# A nanobody against a Rad60/SUMO-like domain

The target is a Rad60/SUMO-like domain-containing protein from the IRL clade.

Target sequence: MSNMASNDDKLASKGKSLVKAEDDGIVYVKISIKGLDGRELFFKVNQDKFLVRAFKKYCEEMELEYHTMQFLLDDGQRIRGEHQTPKMLNVENGAEITAANPQTGGGGPTL

Starting nanobody, numbered sequentially along the chain: QVQLQESGGGLVQAGGSLRLSCAASGNISVIYRMGWYRQAPGKEREFVAAIFSNGVTFYADSVKGRFTISRDNAKNTVYLQMNSLKPEDTAVYYCASLRRNYWGQGTQVTVSS

A model of the two together, with the target as the first chain:
Amino acid sequence: MSNMASNDDKLASKGKSLVKAEDDGIVYVKISIKGLDGRELFFKVNQDKFLVRAFKKYCEEMELEYHTMQFLLDDGQRIRGEHQTPKMLNVENGAEITAANPQTGGGGPTL
Amino acid sequence: QVQLQESGGGLVQAGGSLRLSCAASGNISVIYRMGWYRQAPGKEREFVAAIFSNGVTFYADSVKGRFTISRDNAKNTVYLQMNSLKPEDTAVYYCASLRRNYWGQGTQVTVSS
């Protein structure tokens, strides 16, 4: 329940009729981030904000070092979280982003 | 629904090689992100390798340099070439679609000393 109406860091559920702005005038996109270890978080993100905030939140919750991680679209394209927004990438509700560490192969905890 | 079928497991001596195959059927849109996982007796399932549709790959540290994941999109098949096998590689190997948690039934790999 807690993720409904939250800021742009979490998603409550997948929607198919996204394009409508919410009461605050912001269009949000509901995404998930899932590590190769299978750990998944859902985010409701402002389509005009850089994805880095969601990526860093995922890393914080999963006890991962953000700078060791890559975040990838379905086809394997690497997302530049500091420079790209959901809108720029045409990311829609229900999109699933993969978190991976190219050195250790997974989203395991940092030491 | 998607079905994933592993093959190619077996008994091999340490230092040997095996090639696992994972054929996908059904709604193949889920093969964008494919992976291999393994589970040894008494242990948790662990990540081995992953491949994306654009060819980008990831490997667990324990298999880097020895295992190679690859894909044949025309056959909807993902492969795991396993070289320089060690007894520690003994496990049931599972093919998985990383999208929506589809898993194969597993194939046993046993590496003898």

All structures and outcomes here are computed predictions, not measurements, and real binding may differ.

## CDR2 and the target's loops

The first trial is p.Phe52Asn, at a CDR2 ring that rests on the target's Leu72, Asp75, Gly76 and Thr98. It seems from the prediction that the variant binds far less strongly than the starting design. No reliable pose emerges, probably because a small amide cannot cover the surface that the ring buries.

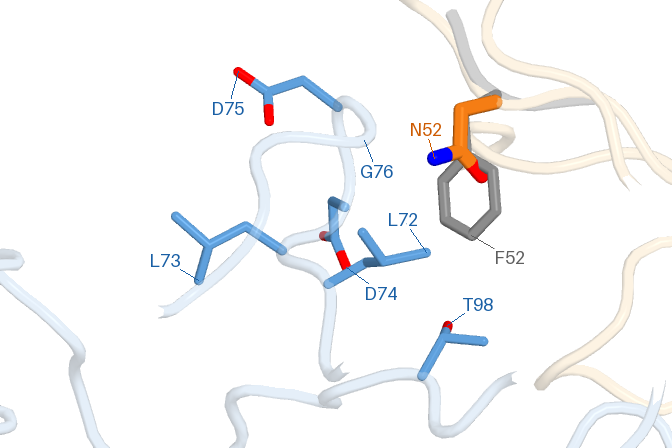
Close-up of p.Phe52Asn laid onto the earlier pose, with the old side chain gray, the new one orange and target residues, including Leu72, Asp75 and Thr98, blue. Throughout, dashed lines are the polar contacts of just the one model drawn; the text counts only contacts that most of the models share.

The substitution p.Tyr59Gly alters a residue whose backbone hydrogen bonds to that of target Gly105. Predicted binding versus the starting design is about equivalent. The glycine only grazes target Thr104 and Gly105, suggesting that neither the ring nor that bond matters much. The binder keeps Tyr59.

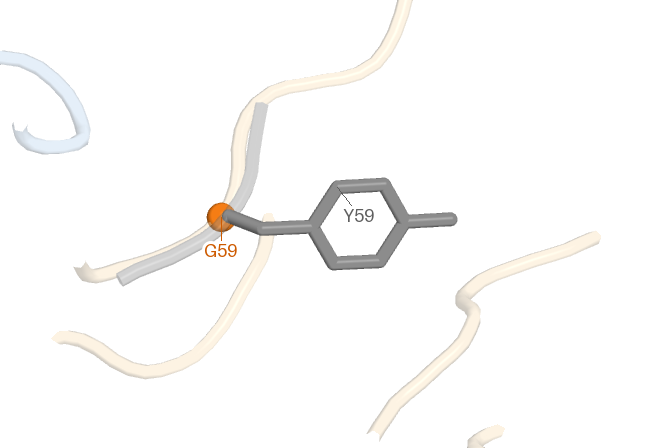
Close-up of p.Tyr59Gly, with no target residue near enough to draw.

## CDR1, CDR3 and the acidic patch

In p.Tyr32Leu/p.Arg99Tyr, both old residues engage target Asp74, the CDR1 tyrosine by packing and the CDR3 arginine through a salt bridge. Should the binder carry the pair, its affinity is expected to rise, and this becomes the best design so far. Binder Leu32 still lies against target Asp74, binder Tyr99 brushes target Glu96, and binder Ala50 gains contact with target Leu36. The salt bridge appears dispensable, but neither substitution can be credited alone.

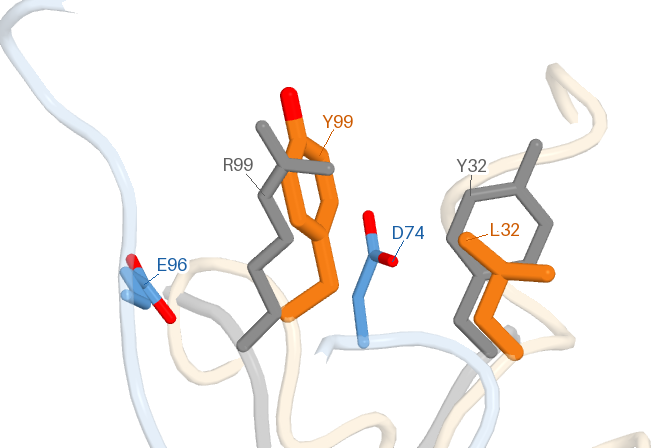
The p.Tyr32Leu/p.Arg99Tyr pair beside target Asp74 and Glu96.

Next, p.Tyr99Val/p.Arg100Val replaces two CDR3 residues that only skim target Glu96. The pair is predicted to be unfavorable for binding relative to the best design so far. The valines make almost no contact, and binder Leu98 and Asn101 lose their hydrogen bonds to target Lys34. Adjacent β-branched residues may distort this short loop.

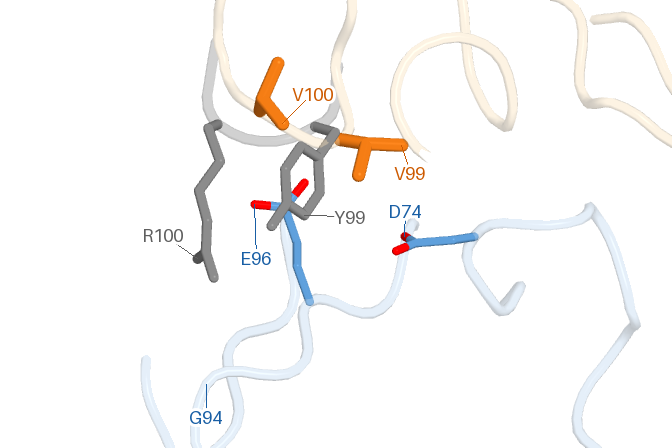
The p.Tyr99Val/p.Arg100Val pair with target Asp74, Gly94 and Glu96.

With p.Arg33Tyr, the binder gives up a CDR1 side chain that leans on the target's Asp74, forms a salt bridge with its Glu96 and hydrogen bonds to its Thr98. The modelled variant performs worse than the best design so far. The tyrosine settles on target Leu36 instead, likely leaving the acidic patch without a countercharge.

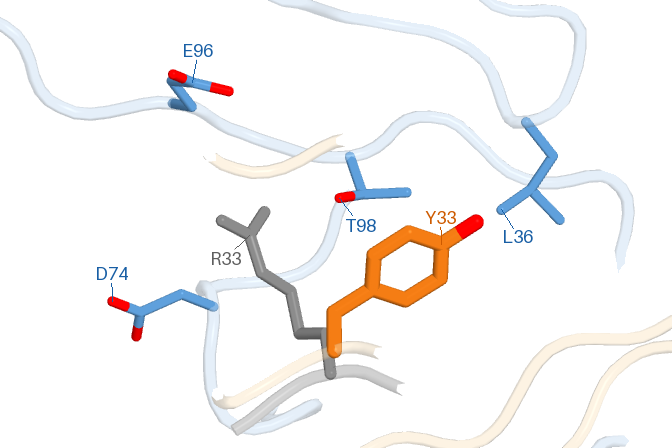
Close-up of p.Arg33Tyr among target Leu36, Asp74, Glu96 and Thr98.

## The target's sheet and its margins

The substitutions p.Phe52Tyr/p.Phe58Tyr add a hydroxyl to two rings that share target Leu72. The first also covers target Asp75, Gly76 and Thr98, and the second target Leu36, Ala100, Asn101 and Pro102. In the prediction, the variant seems to bind far less strongly than the best design so far. Both rings keep most of their packing, and they gain hydrogen bonds to target Thr98 and Gln70, respectively. Those bonds may not repay the cost of stripping water from the hydroxyls.

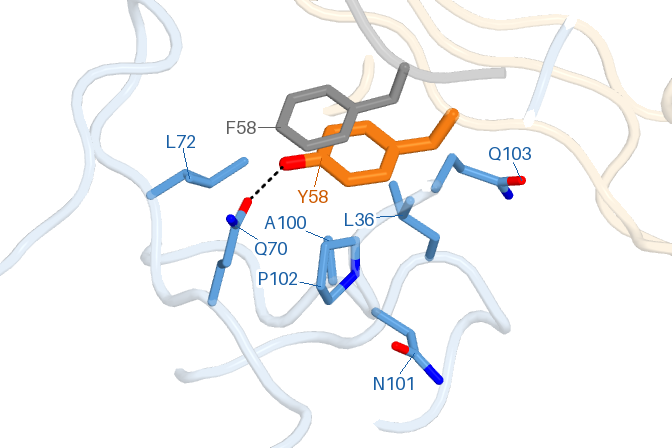
Close-up of p.Phe58Tyr with target Leu36, Gln70, Leu72 and Pro102.

The pair p.Arg33Thr/p.Leu98Ala shortens the arginine that reaches target Asp74, Glu96 and Thr98, along with a CDR3 leucine whose backbone bonds to target Lys34. Computed binding versus the best design so far is much weaker. The model finds no dependable pose. Losing the positive charge is a plausible cause, although the smaller side chain at binder position 98 may contribute.

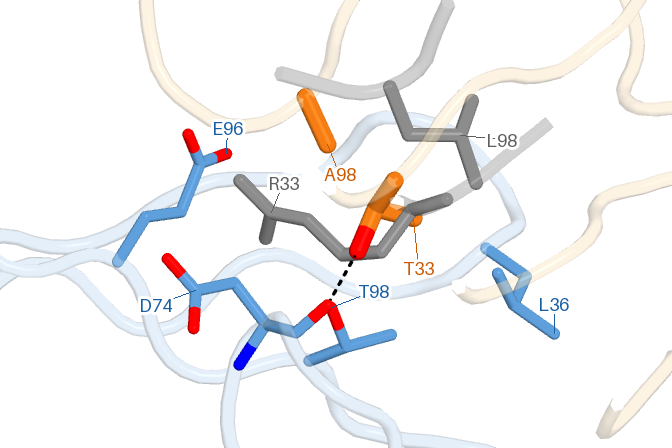
The p.Arg33Thr/p.Leu98Ala pair near target Leu36, Asp74, Glu96 and Thr98.

A charge reversal, p.Arg100Glu, affects a residue in glancing contact with target Glu96. Should the binder carry it, predicted affinity holds about steady, and the best design so far is retained. The glutamate finds no lasting partner, and binder Leu98 and Asn101 lose their bonds to target Lys34. That loss is tolerated here, so it probably does not by itself explain the result with two valines.

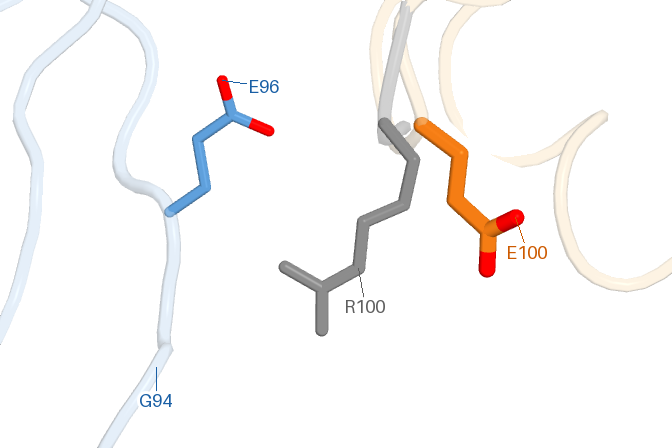
Close-up of p.Arg100Glu beside target Gly94 and Glu96.

With p.Phe58Val, the binder loses the ring spanning target Leu36, Leu72, Ala100, Asn101 and Pro102. This is predicted to be highly unfavorable for binding. Valine reaches only target Leu36 and Ala100, while binder Tyr59 and Lys64 lose hydrogen bonds to the backbone of target Gly105 and Gln103, respectively. The ring likely both fills a hydrophobic patch and steadies the adjoining target loop.

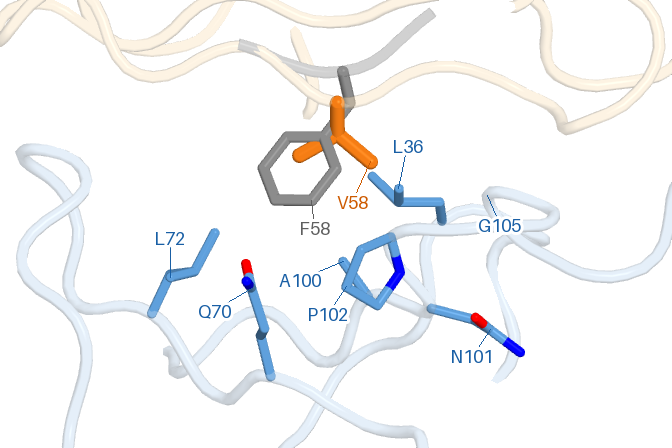
Close-up of p.Phe58Val facing target Leu36, Leu72, Ala100 and Pro102.

## CDR2 at the target's Asp75 loop

The substitution p.Phe52Thr returns to the ring lying over target Leu72, Asp75, Gly76 and Thr98. Against the target, the variant is predicted to perform far worse than the best design so far. Its placement is uncertain, and threonine, like asparagine, is presumably too short and polar for this site.

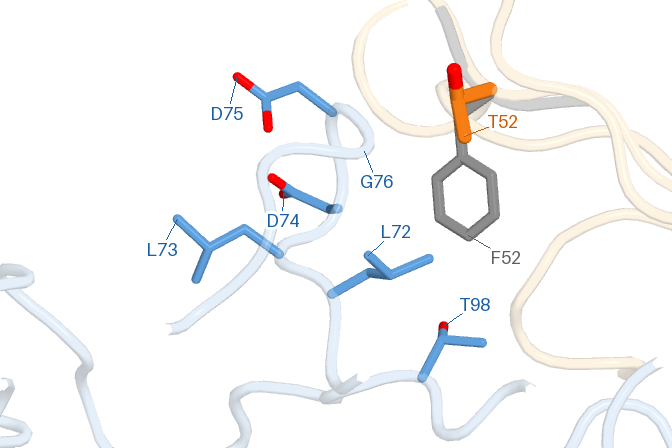
Overlay of p.Phe52Thr on the earlier pose, with target Leu72, Asp75, Gly76 and Thr98.

In p.Asn54Arg/p.Val56His, the outgoing asparagine nestles against target Asp75 and Gly76 and hydrogen bonds to their backbone, while the valine hardly reaches that glycine. It seems from the model that this variant binds far less strongly than the best design so far. No convincing complex forms. Larger side chains may crowd the target loop, though their separate effects are unknown.

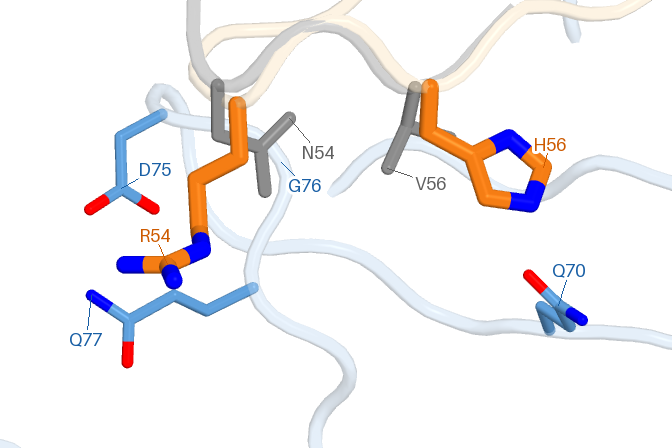
Overlay of p.Asn54Arg/p.Val56His on the earlier pose, with target Gln70, Asp75, Gly76 and Gln77.

Next door, p.Ser53Arg enlarges a residue that just brushes target Asp75. Predicted binding versus the best design so far is roughly equivalent, and serine stays. The arginine makes the same faint contact, so a nearby carboxylate does not guarantee a salt bridge.

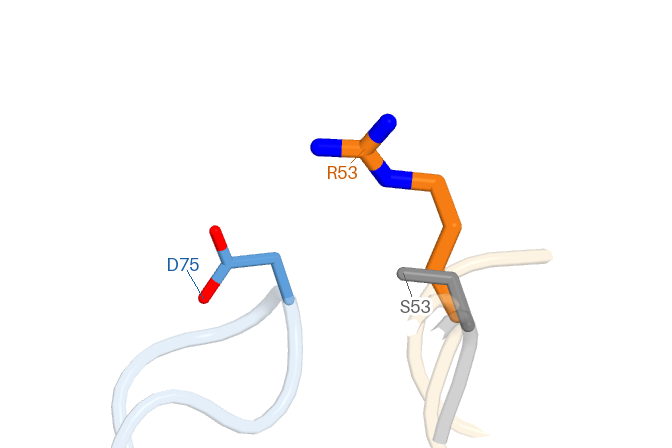
Close-up of p.Ser53Arg beside target Asp75.

The pair p.Phe52Tyr/p.Arg100Lys changes the ring on target Leu72, Asp75, Gly76 and Thr98, plus the arginine skimming target Glu96. Should the binder carry both, its affinity is expected to fall steeply. The tyrosine again hydrogen bonds to target Thr98 and extends to target Asp74, while the lysine has no stable contact. Since binder position 100 tolerates even glutamate, the added hydroxyl is the likelier cause, although it is not tested alone.

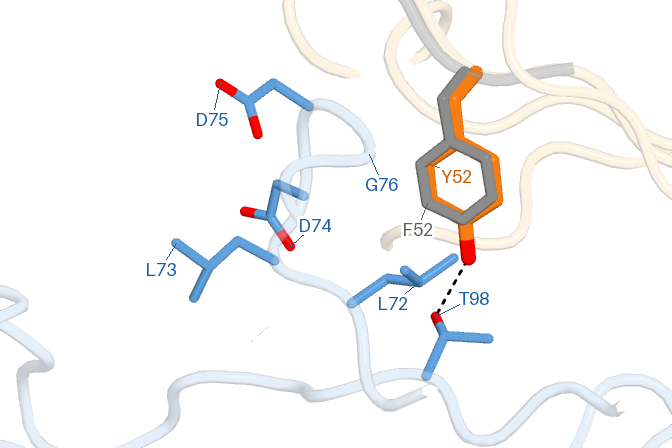
Close-up of p.Phe52Tyr with target Leu72, Asp74, Asp75 and Thr98.

## From the target's Lys34 to its acidic residues

The substitution p.Leu98Tyr alters the CDR3 residue whose backbone bonds to target Lys34. It is computed to be unfavorable for binding. The tyrosine trades that bond for contact with target Leu36, and binder Tyr59 loses its backbone bond to target Gly105. A change so far away suggests that the bulkier ring shifts the whole nanobody.

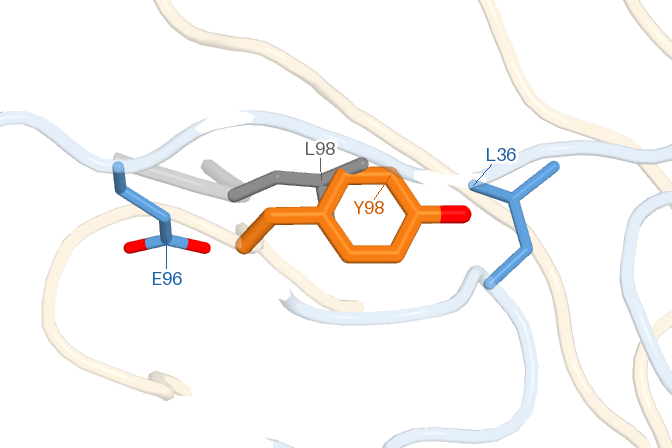
Close-up of p.Leu98Tyr with target Leu36 and Glu96.

With p.Asn54Lys, the asparagine that grips the backbone of target Asp75 and Gly76 changes alone. The modelled variant performs worse than the best design so far. Lysine forms a salt bridge with target Asp75, and binder Ser53 gains hydrogen bonds to the backbone of target Asp74, but the asparagine's bonds are gone. A close fit to this loop's backbone apparently outweighs an extra ion pair.

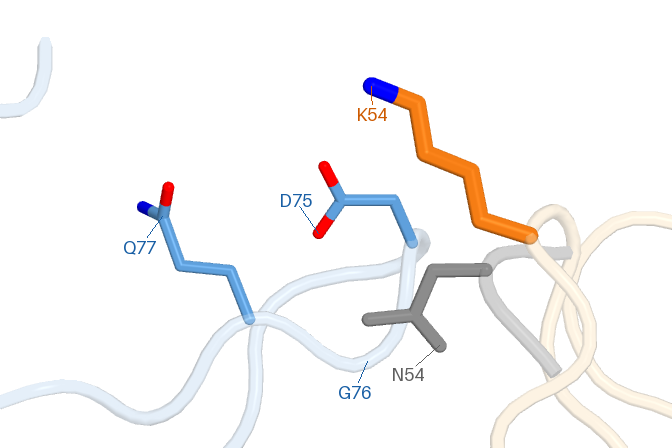
Close-up of p.Asn54Lys beside target Asp75, Gly76 and Gln77.

In p.Leu32Phe/p.Leu98Phe, rings replace the leucine resting on target Asp74 and the one whose backbone bonds to target Lys34. The variant seems, by prediction, to bind less strongly than the best design so far. Binder Phe32 scarcely meets target Asp74, binder Phe98 lies on target Leu36, and binder Arg33 and Asn101 lose hydrogen bonds to target Thr98 and Lys34, respectively. Bulk at binder position 98 may again be responsible, though either ring could contribute.

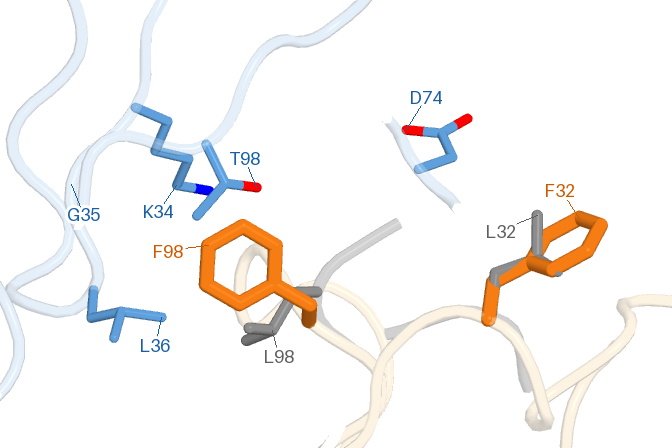
The p.Leu32Phe/p.Leu98Phe pair with target Lys34, Leu36, Asp74 and Thr98.

The isomer swap p.Leu32Ile reshapes the side chain lying against target Asp74. Predicted binding versus the best design so far is weaker. Isoleucine keeps that contact, and binder Phe58 loses touch with target Asn101, but the contacts offer no clear explanation.

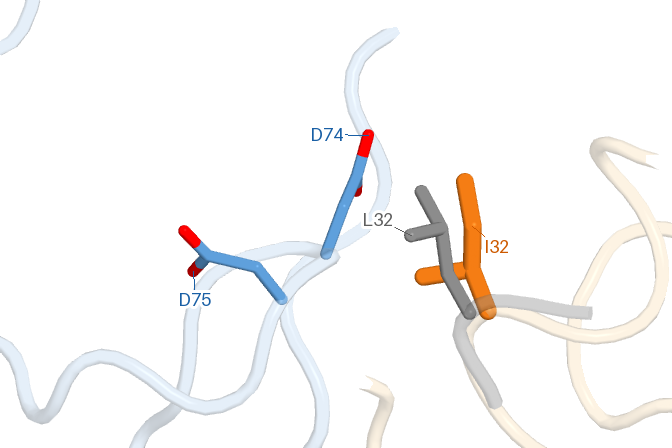
Close-up of p.Leu32Ile beside target Asp74 and Asp75.

The substitution p.Arg33Lys exchanges the cation that meets target Asp74, Glu96 and Thr98. Should the binder carry it, its predicted affinity rises, and the variant is carried forward as the best design so far. Lysine preserves the arginine's interactions and adds a salt bridge to target Asp74, although binder Ala50 and Leu98 lose their respective contacts with target Leu36 and Lys34. The compact ammonium group may sit better between the carboxylates. Arginine also bridges both in the starting design, so the advantage is probably one of geometry.

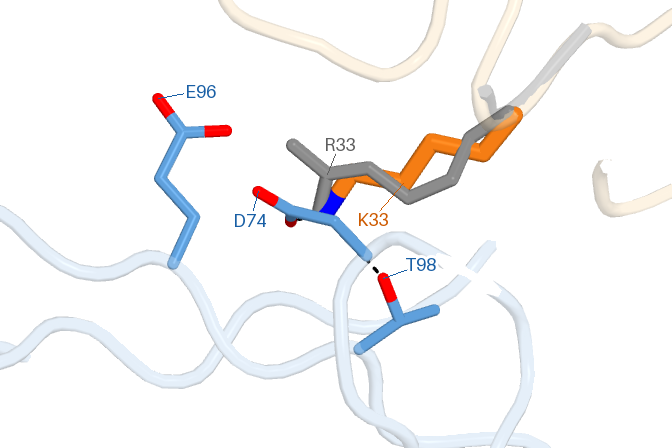
Close-up of p.Arg33Lys among target Asp74, Glu96 and Thr98.

On this new background, p.Phe52Val puts a small nonpolar group in place of the ring covering target Leu72, Asp75, Gly76 and Thr98. It is predicted to be strongly unfavorable for binding. The model cannot place the variant reliably, which suggests that the site needs the ring's size and flatness as well as its hydrophobicity.

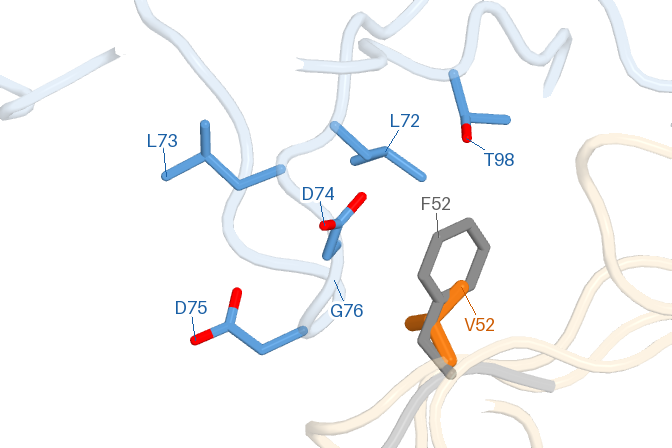
Overlay of p.Phe52Val on the earlier pose, with target Leu72, Asp75, Gly76 and Thr98.

## The whole interface

The best design overall carries p.Tyr32Leu/p.Arg33Lys/p.Arg99Tyr. It is predicted to bind far better than the starting nanobody, with a confidently modelled interface.

Final sequence: QVQLQESGGGLVQAGGSLRLSCAASGNISVILKMGWYRQAPGKEREFVAAIFSNGVTFYADSVKGRFTISRDNAKNTVYLQMNSLKPEDTAVYYCASLYRNYWGQGTQVTVSS

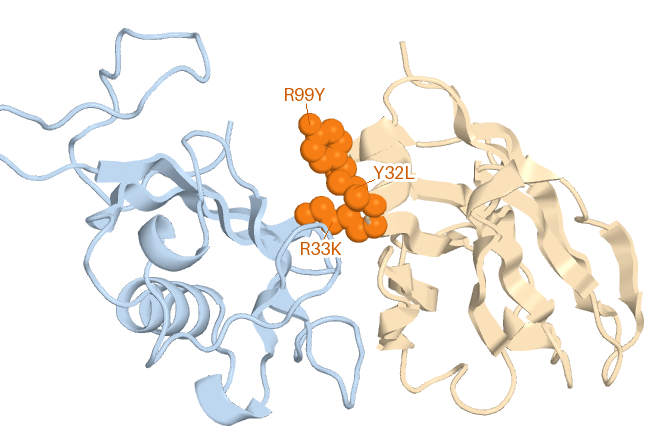
The final complex, with the target pale blue, the binder pale orange and the side chains changed by p.Tyr32Leu/p.Arg33Lys/p.Arg99Tyr as orange spheres.

The predictions favor a binder with phenylalanines at positions 52 and 58, covering the surface around target Leu72, and an asparagine at 54 to bond with the backbone of target Asp75 and Gly76. Binder position 33 calls for a positive charge between target Asp74 and Glu96, with lysine preferred to arginine, and binder position 32 does better with leucine than with isoleucine. The binder's framework residues Tyr37, Phe47 and Lys64 also make contact but remain untested.

Binder positions 53, 59 and 100 each tolerate a drastic substitution, and position 99 need not form a salt bridge. The changes to the binder that the predictions discourage are shrinking or hydroxylating the rings at 52 and 58, removing the charge at 33, placing a long cation at 54 or an aromatic at 98, and pairing valines at 99 and 100.